# Reading a minibinder's interface with a Dabb family protein

Our starting design is a 69-residue minibinder that lays its first two helices against a largely helical face of the target, a Dabb family protein from Rhodoferax sp.

Target sequence: MIHHCVFIHFRPEITAATQQGLWDELRALVDEIPGLREVRAGANARFEDLDHGFADGFIAVFDDRAALAAYQAHPAHQATGAKLVQAALGGVQGLMVFDLDLP

Starting design: SKKEVFALAKRIFKTAEKSVGAAANELKKQGNPKLGKDIAEFMLQSVMRTLAAYAAENGLTVTVEDLAN

The two are predicted to dock like this:
């Protein structure tokens, strides 16, 4: 099972409403992509305040590598992904991505 | 089977080529063609890494050339 974890350092002018729209687009993909189990998104709760500016993000859970590849290739994900890179401080430099391959 | 693994990997790669092109074109329309090209290259590389890992888990080694044909 793949946990695709993406943490974002948004540009300071990006509003909470814009962020929520991006999360809604990602959540909608659960119904469109076989093997995408769930998408959970939100802001860092800051219990330890150690995010280094990557204060918002999402976790998408996939059955396997083929499901992750299908998600990466999906046109709706590509459209939303481009918006995320554009909204991130420094483009891809404002994204931190972990792919955890867990039992 | 290895044939099924290759067929799926090829289908996903072909889908990625098409969808990445569309996303890059949208950024070009917004006046940011360099960012569009850079994102397209990054996104295709990511898909290829995932497909290579999928294939390798099933005993198959694939290259971009294998999947692009």
């Amino acid at each position: 099972m793949i946990h695709h974890c993406v943490f974002i350092h948004f540009r300071p002018e990006i509003t909470a409403a814009t962020q929520q729209g991006l999360w809604d687009e990602l959540r909608a993909l659960v119904d469109e992509i076989p093997g995408l189990r769930e998408v959970r998104a939100g802001a860092n709760a800051r219990f330890e305040d150690l995010d280094h500016g990557f204060a918002d993000g999402f976790i998408a859970v996939f059955d396997d590598r083929a499901a992750l590849a299908a998600y990466q290739a999906h046109p709706a994900h590509q459209a939303t992904g481009a918006k995320l890179v554009q909204a991130a401080l420094g483009g891809v430099q404002g994204l931190m991505v972990f792919d955890l391959d867990l039992p | 089977s290895k044939k099924e693994v290759f067929a799926l990997a090829k289908r996903i790669f072909k889908t990625a080529e098409k969808s990445v092109g569309a996303a890059a074109n949208e950024l070009k329309k917004q006046g940011n063609p360099k960012l569009g090209k850079d994102i397209a290259e990054f996104m295709l590389q990511s898909v290829m890494r995932t497909l290579a890992a999928y294939a390798a888990e099933n005993g198959l080694t694939v290259t971009v050339e294998d999947l692009a044909n």

Along binder helix 1, Ile12, Thr15 and Ala16 cover a patch formed by target Ala69, Ala70 and Ala73, and binder Ser19 hydrogen-bonds to the backbone of that last alanine. Helix 2 runs back alongside, setting its Ile39 against target Ala82 and Val85, its Thr50 against target Gln72, and its Glu57 in a salt bridge with target Arg65.

All structures and outcomes here are computed predictions, and experiments might disagree. Each mutant of the binder is built on, and compared with, the best design so far, the incumbent.

## p.Ile12Met + p.Leu27Phe + p.Met43Asn

Consider p.Ile12Met + p.Leu27Phe + p.Met43Asn. Does it raise, lower or preserve binding? It sharply lowers predicted binding. The original residues touch target Ala69 and Ala70, Gln86, and Gln78 and Gly81, respectively. The mutant cannot be placed reliably, so we cannot tell which change matters.

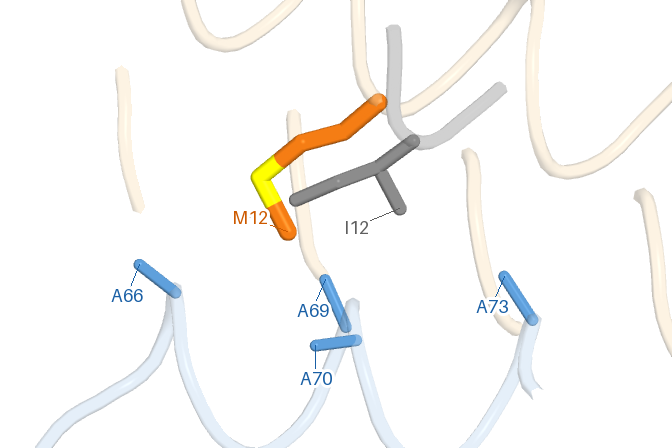
Binder p.Ile12Met near target Ala69 and Ala70, with the old side chain gray, the new one orange and target residues blue. These views use one predicted model apiece and draw its polar contacts as dashes; the text counts only contacts that most of the models share.

## p.Val47Phe + p.Ala52Glu + p.Glu65Asp

Does p.Val47Phe + p.Ala52Glu + p.Glu65Asp leave binding unchanged? No, predicted binding falls steeply, and no dependable complex emerges. Of these binder positions, only Val47 has a steady partner, target Gln72, so crowding by the larger ring is a reasonable suspicion.

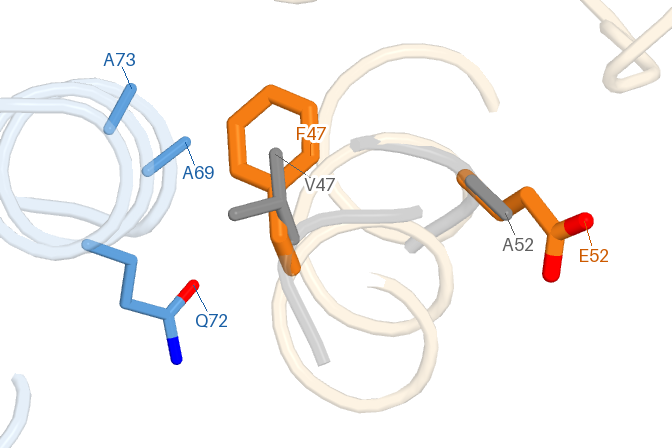
Binder p.Val47Phe + p.Ala52Glu, with target Ala69, Gln72 and Ala73.

## p.Ile12Met + p.Val20Tyr

Does the p.Ile12Met + p.Val20Tyr mutant gain or lose affinity? It is predicted to lose a great deal. Binder Ile12 rests on target Ala69 and Ala70, and binder Val20 on target Gln78. Longer side chains may not fit, but the mutant's placement is too uncertain to check.

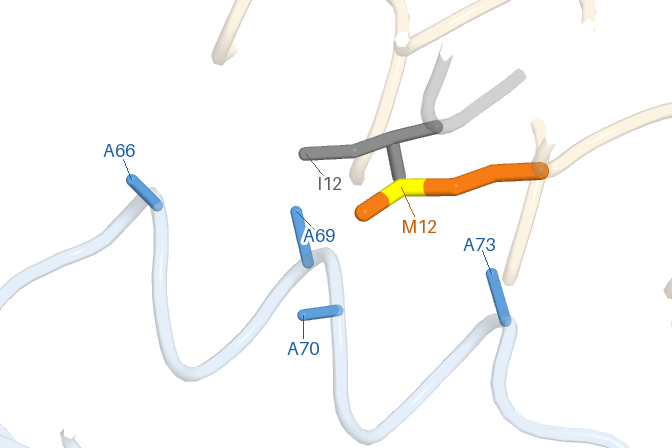
Binder p.Ile12Met, with target Ala66, Ala69, Ala70 and Ala73.

## p.Ile39Leu + p.Ala53Tyr

How would you describe the impact of p.Ile39Leu + p.Ala53Tyr? Strongly negative in the prediction, with no trustworthy docking. Binder Ile39 lies on target Ala82 and Val85, while binder Ala53 only grazes target Arg65. Either the shifted branching or the added ring could be responsible.

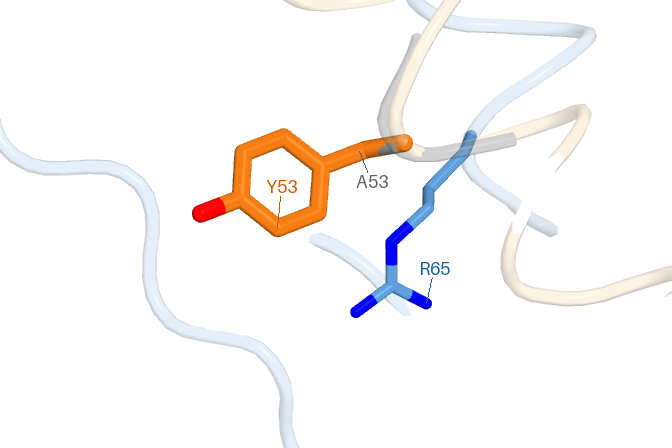
Binder p.Ala53Tyr, laid onto the earlier design's pose beside target Arg65.

## p.Ser19Asn + p.Ser46Asn

Could you tell me whether p.Ser19Asn + p.Ser46Asn loses or gains affinity? It gains predicted affinity and becomes the incumbent. Binder Asn19 keeps the hydrogen bond to the target's Ala73 backbone and the contact with its Pro75, but leaves its Gln78. Binder position 46 skims target Gln72 before and after. These contacts do not explain the gain.

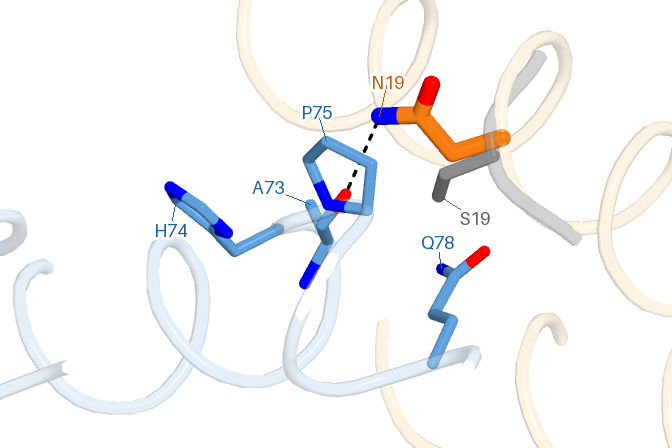
Binder p.Ser19Asn, with target Ala73, Pro75 and Gln78.

## p.Ile39Tyr

True or false: p.Ile39Tyr binds less tightly than the incumbent? False; it is predicted to bind far more tightly, and we carry it forward. Like isoleucine, the tyrosine covers target Ala82 and Val85, but it also reaches target Gly81 and Gln78, hydrogen-bonding to the glutamine's backbone and side chain. Glycine and alanine leave a low spot on a helix, which plausibly suits a flat ring tipped with a hydroxyl.

The neighbours adjust too. Binder Asn19, Leu27 and Leu35 pick up target Gln78, Ala82 and Val85, respectively. Binder Met43 draws back from target Gln78 and Gly81, and the backbone of binder Val20 gives up a hydrogen bond to that glutamine.

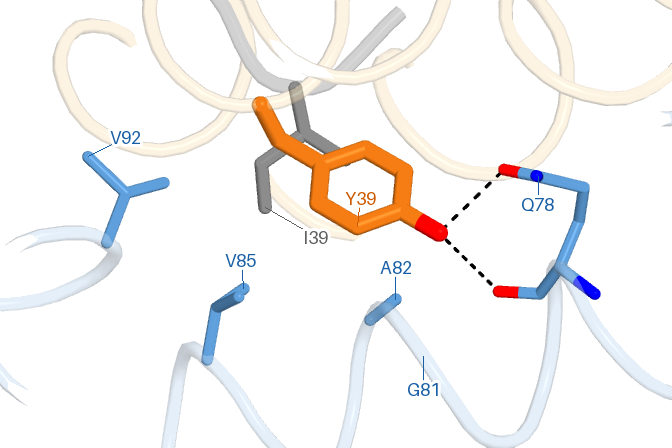
Binder p.Ile39Tyr, with target Gln78, Gly81, Ala82 and Val85.

## p.Leu8Phe + p.Asn19Phe

Consider p.Leu8Phe + p.Asn19Phe. Is binding raised, lowered or preserved? Roughly preserved, as modelled, so the incumbent stays. Binder Phe8 settles on target Ala66, which leucine hardly reaches. Binder Phe19 retains target Pro75 and Gln78 but cannot hydrogen-bond to the target's Ala73 backbone. A gain and a loss may cancel.

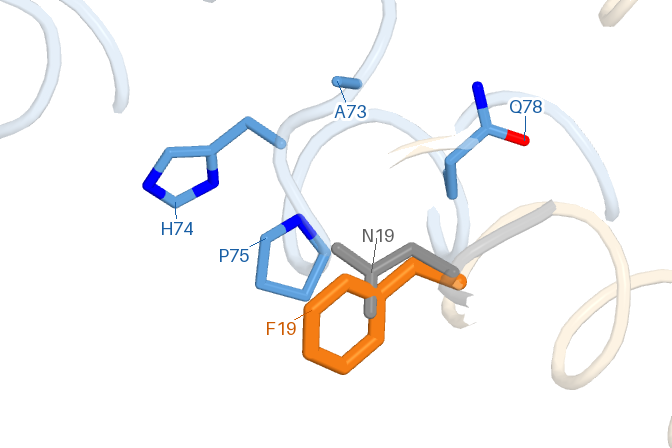
Binder p.Asn19Phe, with target Ala73, Pro75 and Gln78.

## p.Asp38Glu

Does p.Asp38Glu leave binding unchanged? Yes, predicted binding is about the same, and the mutation is not kept. The aspartate just brushes target Val92, and the glutamate finds no lasting partner, as befits a peripheral position. A new hydrogen bond from binder Tyr39 to the backbone of target Ala82 brings no evident benefit.

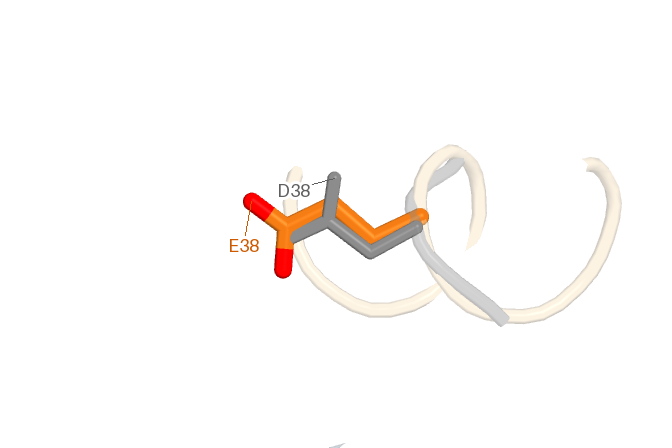
Binder p.Asp38Glu, with no target residue close enough to draw.

## p.Val20Lys + p.Ala23Glu + p.Tyr39Met

Tell me, does p.Val20Lys + p.Ala23Glu + p.Tyr39Met gain or lose affinity? It loses heavily in the prediction. All three original residues meet target Gln78, and afterwards only binder Glu23 of the three does. Binder Met39 holds just target Ala82 and Val85. Losing the tyrosine's hydrogen bonds probably hurts, though the new charges may contribute.

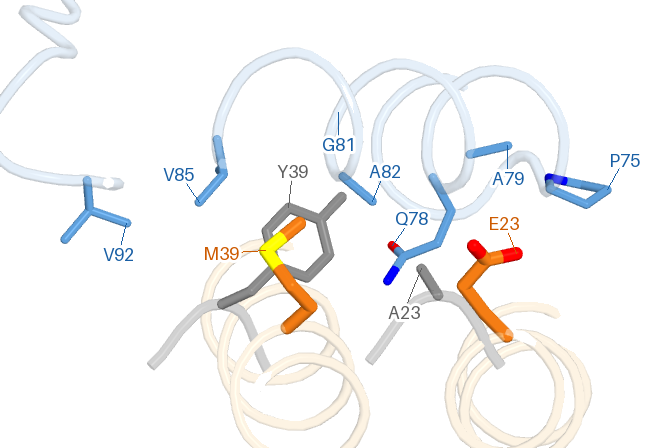
Binder p.Ala23Glu + p.Tyr39Met, with target Gln78, Ala82 and Val85.

## p.Ala16Ile + p.Gln30Glu + p.Asp38Pro

What impact would you expect from p.Ala16Ile + p.Gln30Glu + p.Asp38Pro? A very negative one is computed, with no clear binding arrangement. Binder Ala16 sits against target Ala73, binder Gln30 hydrogen-bonds to target Gln86, and binder Asp38 is marginal. Added bulk, a lost amide donor and a proline within helix 2 are all plausible culprits.

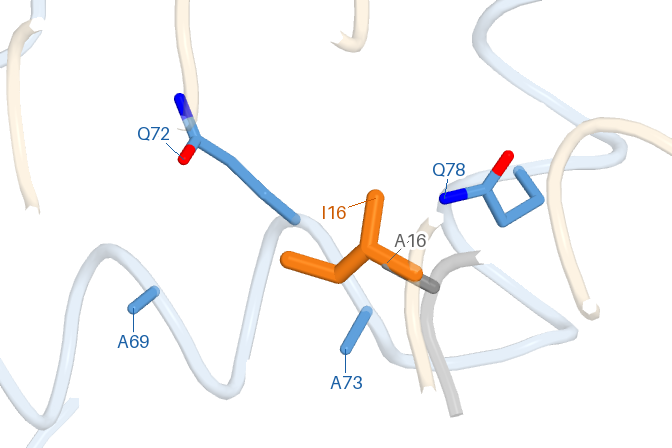
Binder p.Ala16Ile, with target Gln72, Ala73 and Gln78.

## p.Ala23Met + p.Leu35Ile + p.Phe42Gln

Would someone tell me whether p.Ala23Met + p.Leu35Ile + p.Phe42Gln loses or gains affinity? Predicted affinity drops a long way. Binder position 23 shifts from target Gln78 to Ala79 and Ala82. Binder Leu35 spans target Val85, Gln86 and Gly91, whereas isoleucine merely grazes the glutamine, and binder position 42 lets go of target Val92. Thinner hydrophobic cover at this end may explain it.

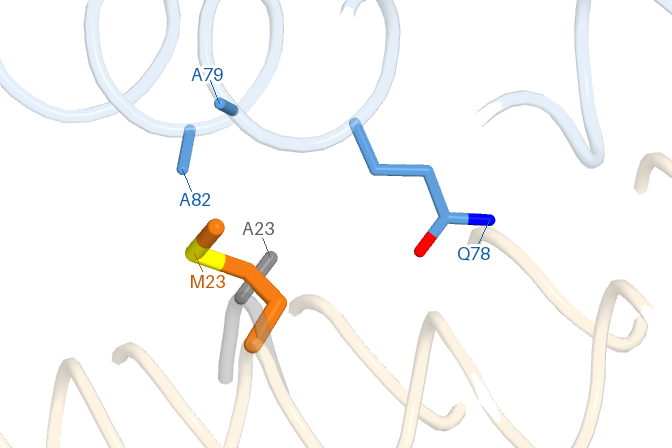
Binder p.Ala23Met, with target Gln78, Ala79 and Ala82.

## p.Leu8Phe + p.Met43Glu + p.Asn46Ser

True or false: p.Leu8Phe + p.Met43Glu + p.Asn46Ser binds less tightly than the incumbent? False; modelled binding is tighter, and all three mutations go forward. Binder Phe8 again rests on target Ala66, and binder Glu43 turns methionine's glancing contacts into a hydrogen bond with target Gln78. Binder position 46, serine once more, still skims target Gln72, while binder Phe42 slips off target Val92. Either new contact could help, but no mutation is isolated here.

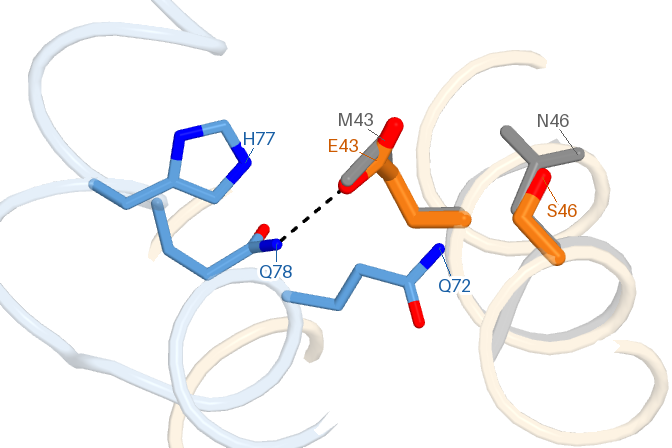
Binder p.Met43Glu + p.Asn46Ser, with target Gln72, His77 and Gln78.

## p.Glu43Asp

Consider p.Glu43Asp. Does it raise, lower or preserve binding? It lowers predicted binding drastically. The glutamate reaches target Gln78, while the aspartate mutant has no credible placement. Being one methylene shorter, aspartate may hold its charge where neither a partner nor water can satisfy it, and it is also a poorer helix former.

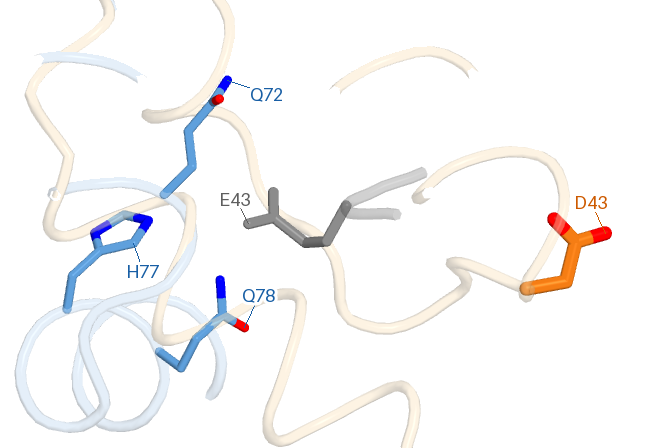
Binder p.Glu43Asp, laid onto the earlier design's pose near target Gln72, His77 and Gln78.

## p.Glu43Ala + p.Glu57Gln

Does p.Glu43Ala + p.Glu57Gln leave binding unchanged? Yes, more or less, in the prediction, and the incumbent remains. Binder Ala43 loses the hydrogen bond to target Gln78, binder Gln57 replaces the salt bridge to target Arg65 with a hydrogen bond, and binder Phe42 regains target Val92. Neither charge seems essential, suggesting that aspartate at 43 does harm beyond removing a bond.

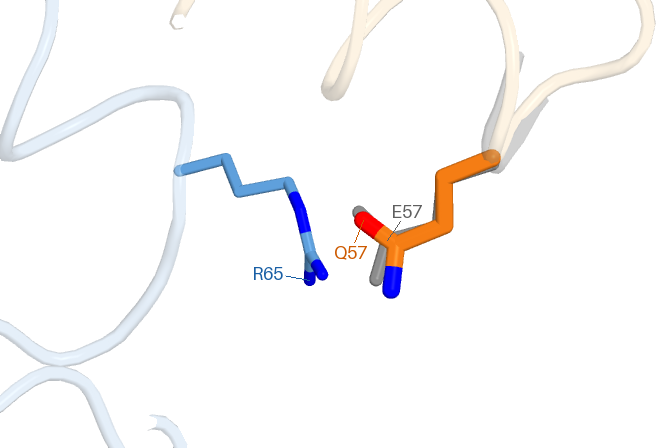
Binder p.Glu57Gln beside target Arg65.

## p.Phe8Leu + p.Val20Ser + p.Ala23Pro

Does p.Phe8Leu + p.Val20Ser + p.Ala23Pro gain affinity or lose it? The computed loss is large. Binder Leu8 and Ser20 retreat from target Ala66 and Gln78, respectively. Binder Pro23 still meets that glutamine, but binder Asn19 and Tyr39 stop leaning on it, and the tyrosine loses its bond to the amide. Proline may distort helix 1, although the smaller side chains could share the blame.

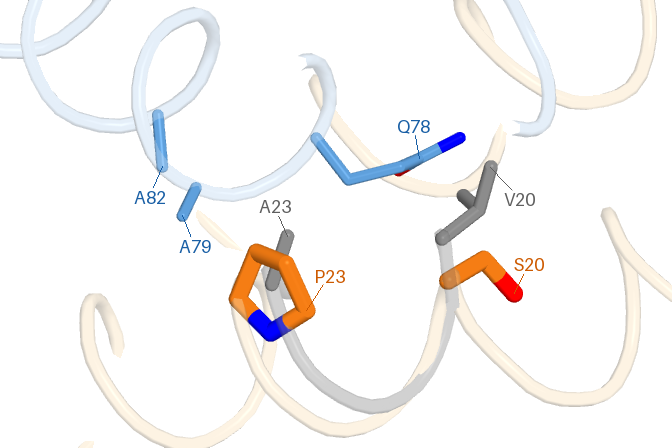
Binder p.Val20Ser + p.Ala23Pro, with target Gln78, Ala79 and Ala82.

## p.Ala16Leu + p.Leu35Trp

How would you describe the effect of p.Ala16Leu + p.Leu35Trp? Severely negative, as modelled. Binder Leu16 keeps target Ala73 and adds Gln78. Binder Trp35 trades target Val85 for Gly90, and the hydrogen bond between binder Gln30 and target Gln86 disappears. The larger residues seem to find new neighbours at the expense of the existing fit.

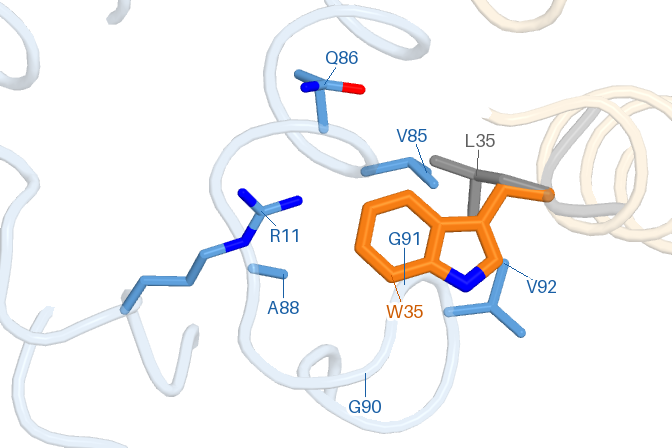
Binder p.Leu35Trp, with target Val85, Gln86, Gly90 and Gly91.

## p.Ala16Met + p.Asn19Lys + p.Val47Thr

Can you tell me whether p.Ala16Met + p.Asn19Lys + p.Val47Thr loses or gains affinity? It is expected to lose substantially. Binder Lys19 lacks the hydrogen bond to target Ala73, and binder Thr47 scarcely meets target Gln72. Binder Met16 reaches target Gln78 while binder Val20, Ala23 and Tyr39 lose their packing there, so the methionine may act as a wedge.

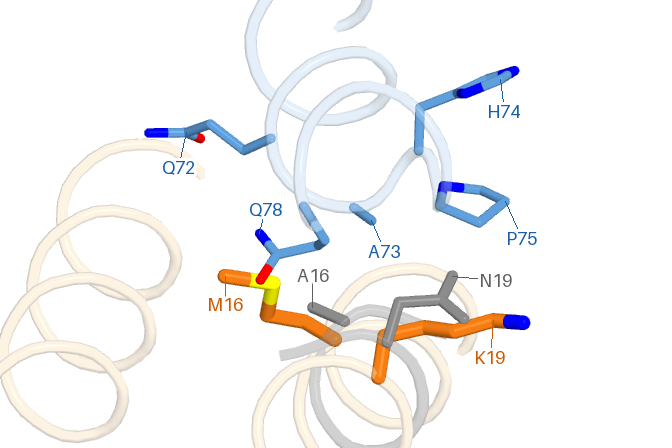
Binder p.Ala16Met + p.Asn19Lys, with target Ala73, Pro75 and Gln78.

## p.Tyr39Met + p.Tyr54Trp

True or false: p.Tyr39Met + p.Tyr54Trp binds less tightly than the incumbent? True, predicted binding is weaker. Binder Met39 keeps target Ala82 and Val85 but gives up Gly81 and the hydrogen bonds to Gln78. Binder Trp54 stays on target Ala66 and adds Arg65. The contacts point to position 39, though it does not change alone.

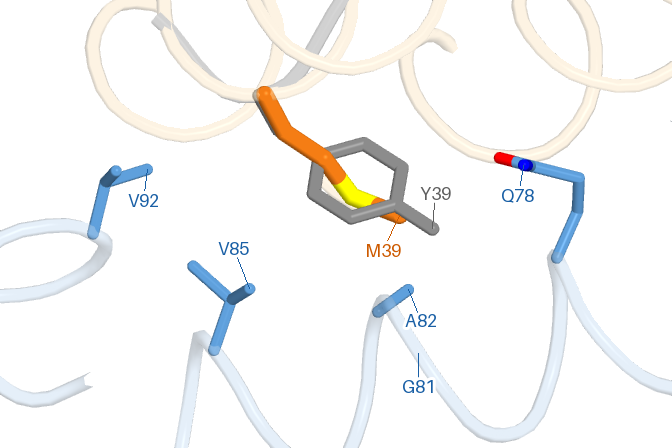
Binder p.Tyr39Met, with target Gln78, Gly81, Ala82 and Val85.

## p.Thr15Glu + p.Asn19Ser + p.Leu44Ala

Consider p.Thr15Glu + p.Asn19Ser + p.Leu44Ala. Does it raise, lower or preserve binding? It approximately preserves predicted binding, so the incumbent stands. Binder Glu15 eases off target Ala73, binder Ser19 makes the same contacts as asparagine, and binder position 44 has no steady partner either way. Binder Tyr39 loses its bond to the target's Gln78 backbone and binder Leu51 leaves target Ala69, with little apparent cost.

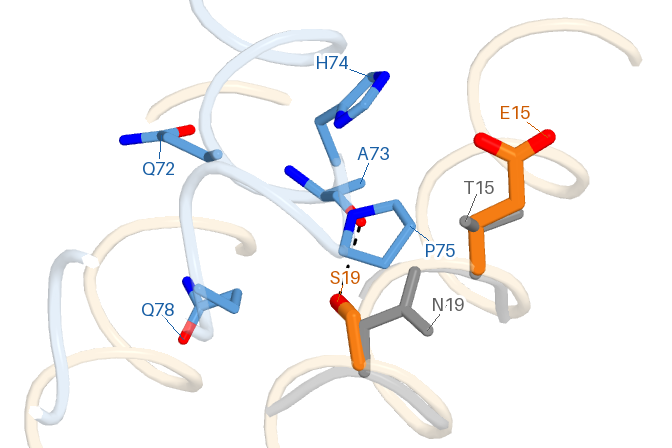
Binder p.Thr15Glu + p.Asn19Ser, with target Ala73, Pro75 and Gln78.

## What this target wants

The best design overall is p.Leu8Phe + p.Ser19Asn + p.Ile39Tyr + p.Met43Glu. It is predicted to bind far better than the start, with a confidently modelled interface.

Final design: SKKEVFAFAKRIFKTAEKNVGAAANELKKQGNPKLGKDYAEFELQSVMRTLAAYAAENGLTVTVEDLAN

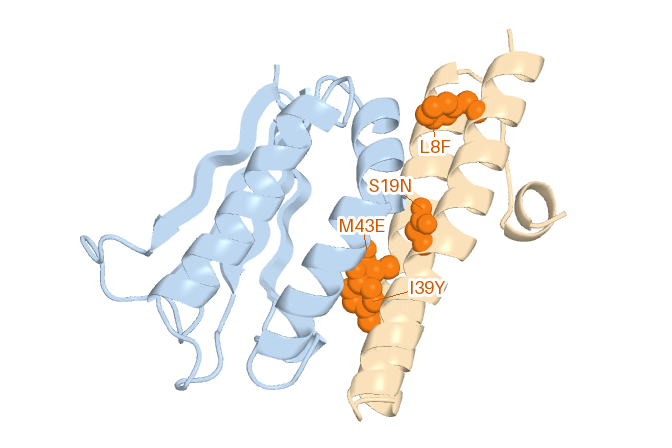
The whole final complex, with the target pale blue, the binder pale orange and side chains that differ from the start as orange spheres.

Above all, the predictions favor tyrosine at binder position 39, lying across target Gly81, Ala82 and Val85 and hydrogen-bonding to target Gln78. It is the only gain traced to a single mutation. Around that glutamine they favor a compact hydrogen-bond donor at binder position 19, facing the target's Ala73 backbone, together with binder Val20 and Ala23. Binder position 43 accepts glutamate, and apparently alanine.

The target's alanine-rich stretch is best matched, in these models, by a small binder Ala16 among the larger Phe8, Ile12, Leu51 and Tyr54. Binder Val47 and Thr50 meet target Gln72, binder Gln30 and Leu35 hold target Gln86, and either glutamate or glutamine at binder position 57 serves target Arg65.

The predictions disfavor aspartate at binder position 43. Less certainly, because these mutations come in groups, they also disfavor bulk at binder positions 16 and 35, methionine at 12 or 39, replacing the valines at 20 and 47, and proline within either contacting helix.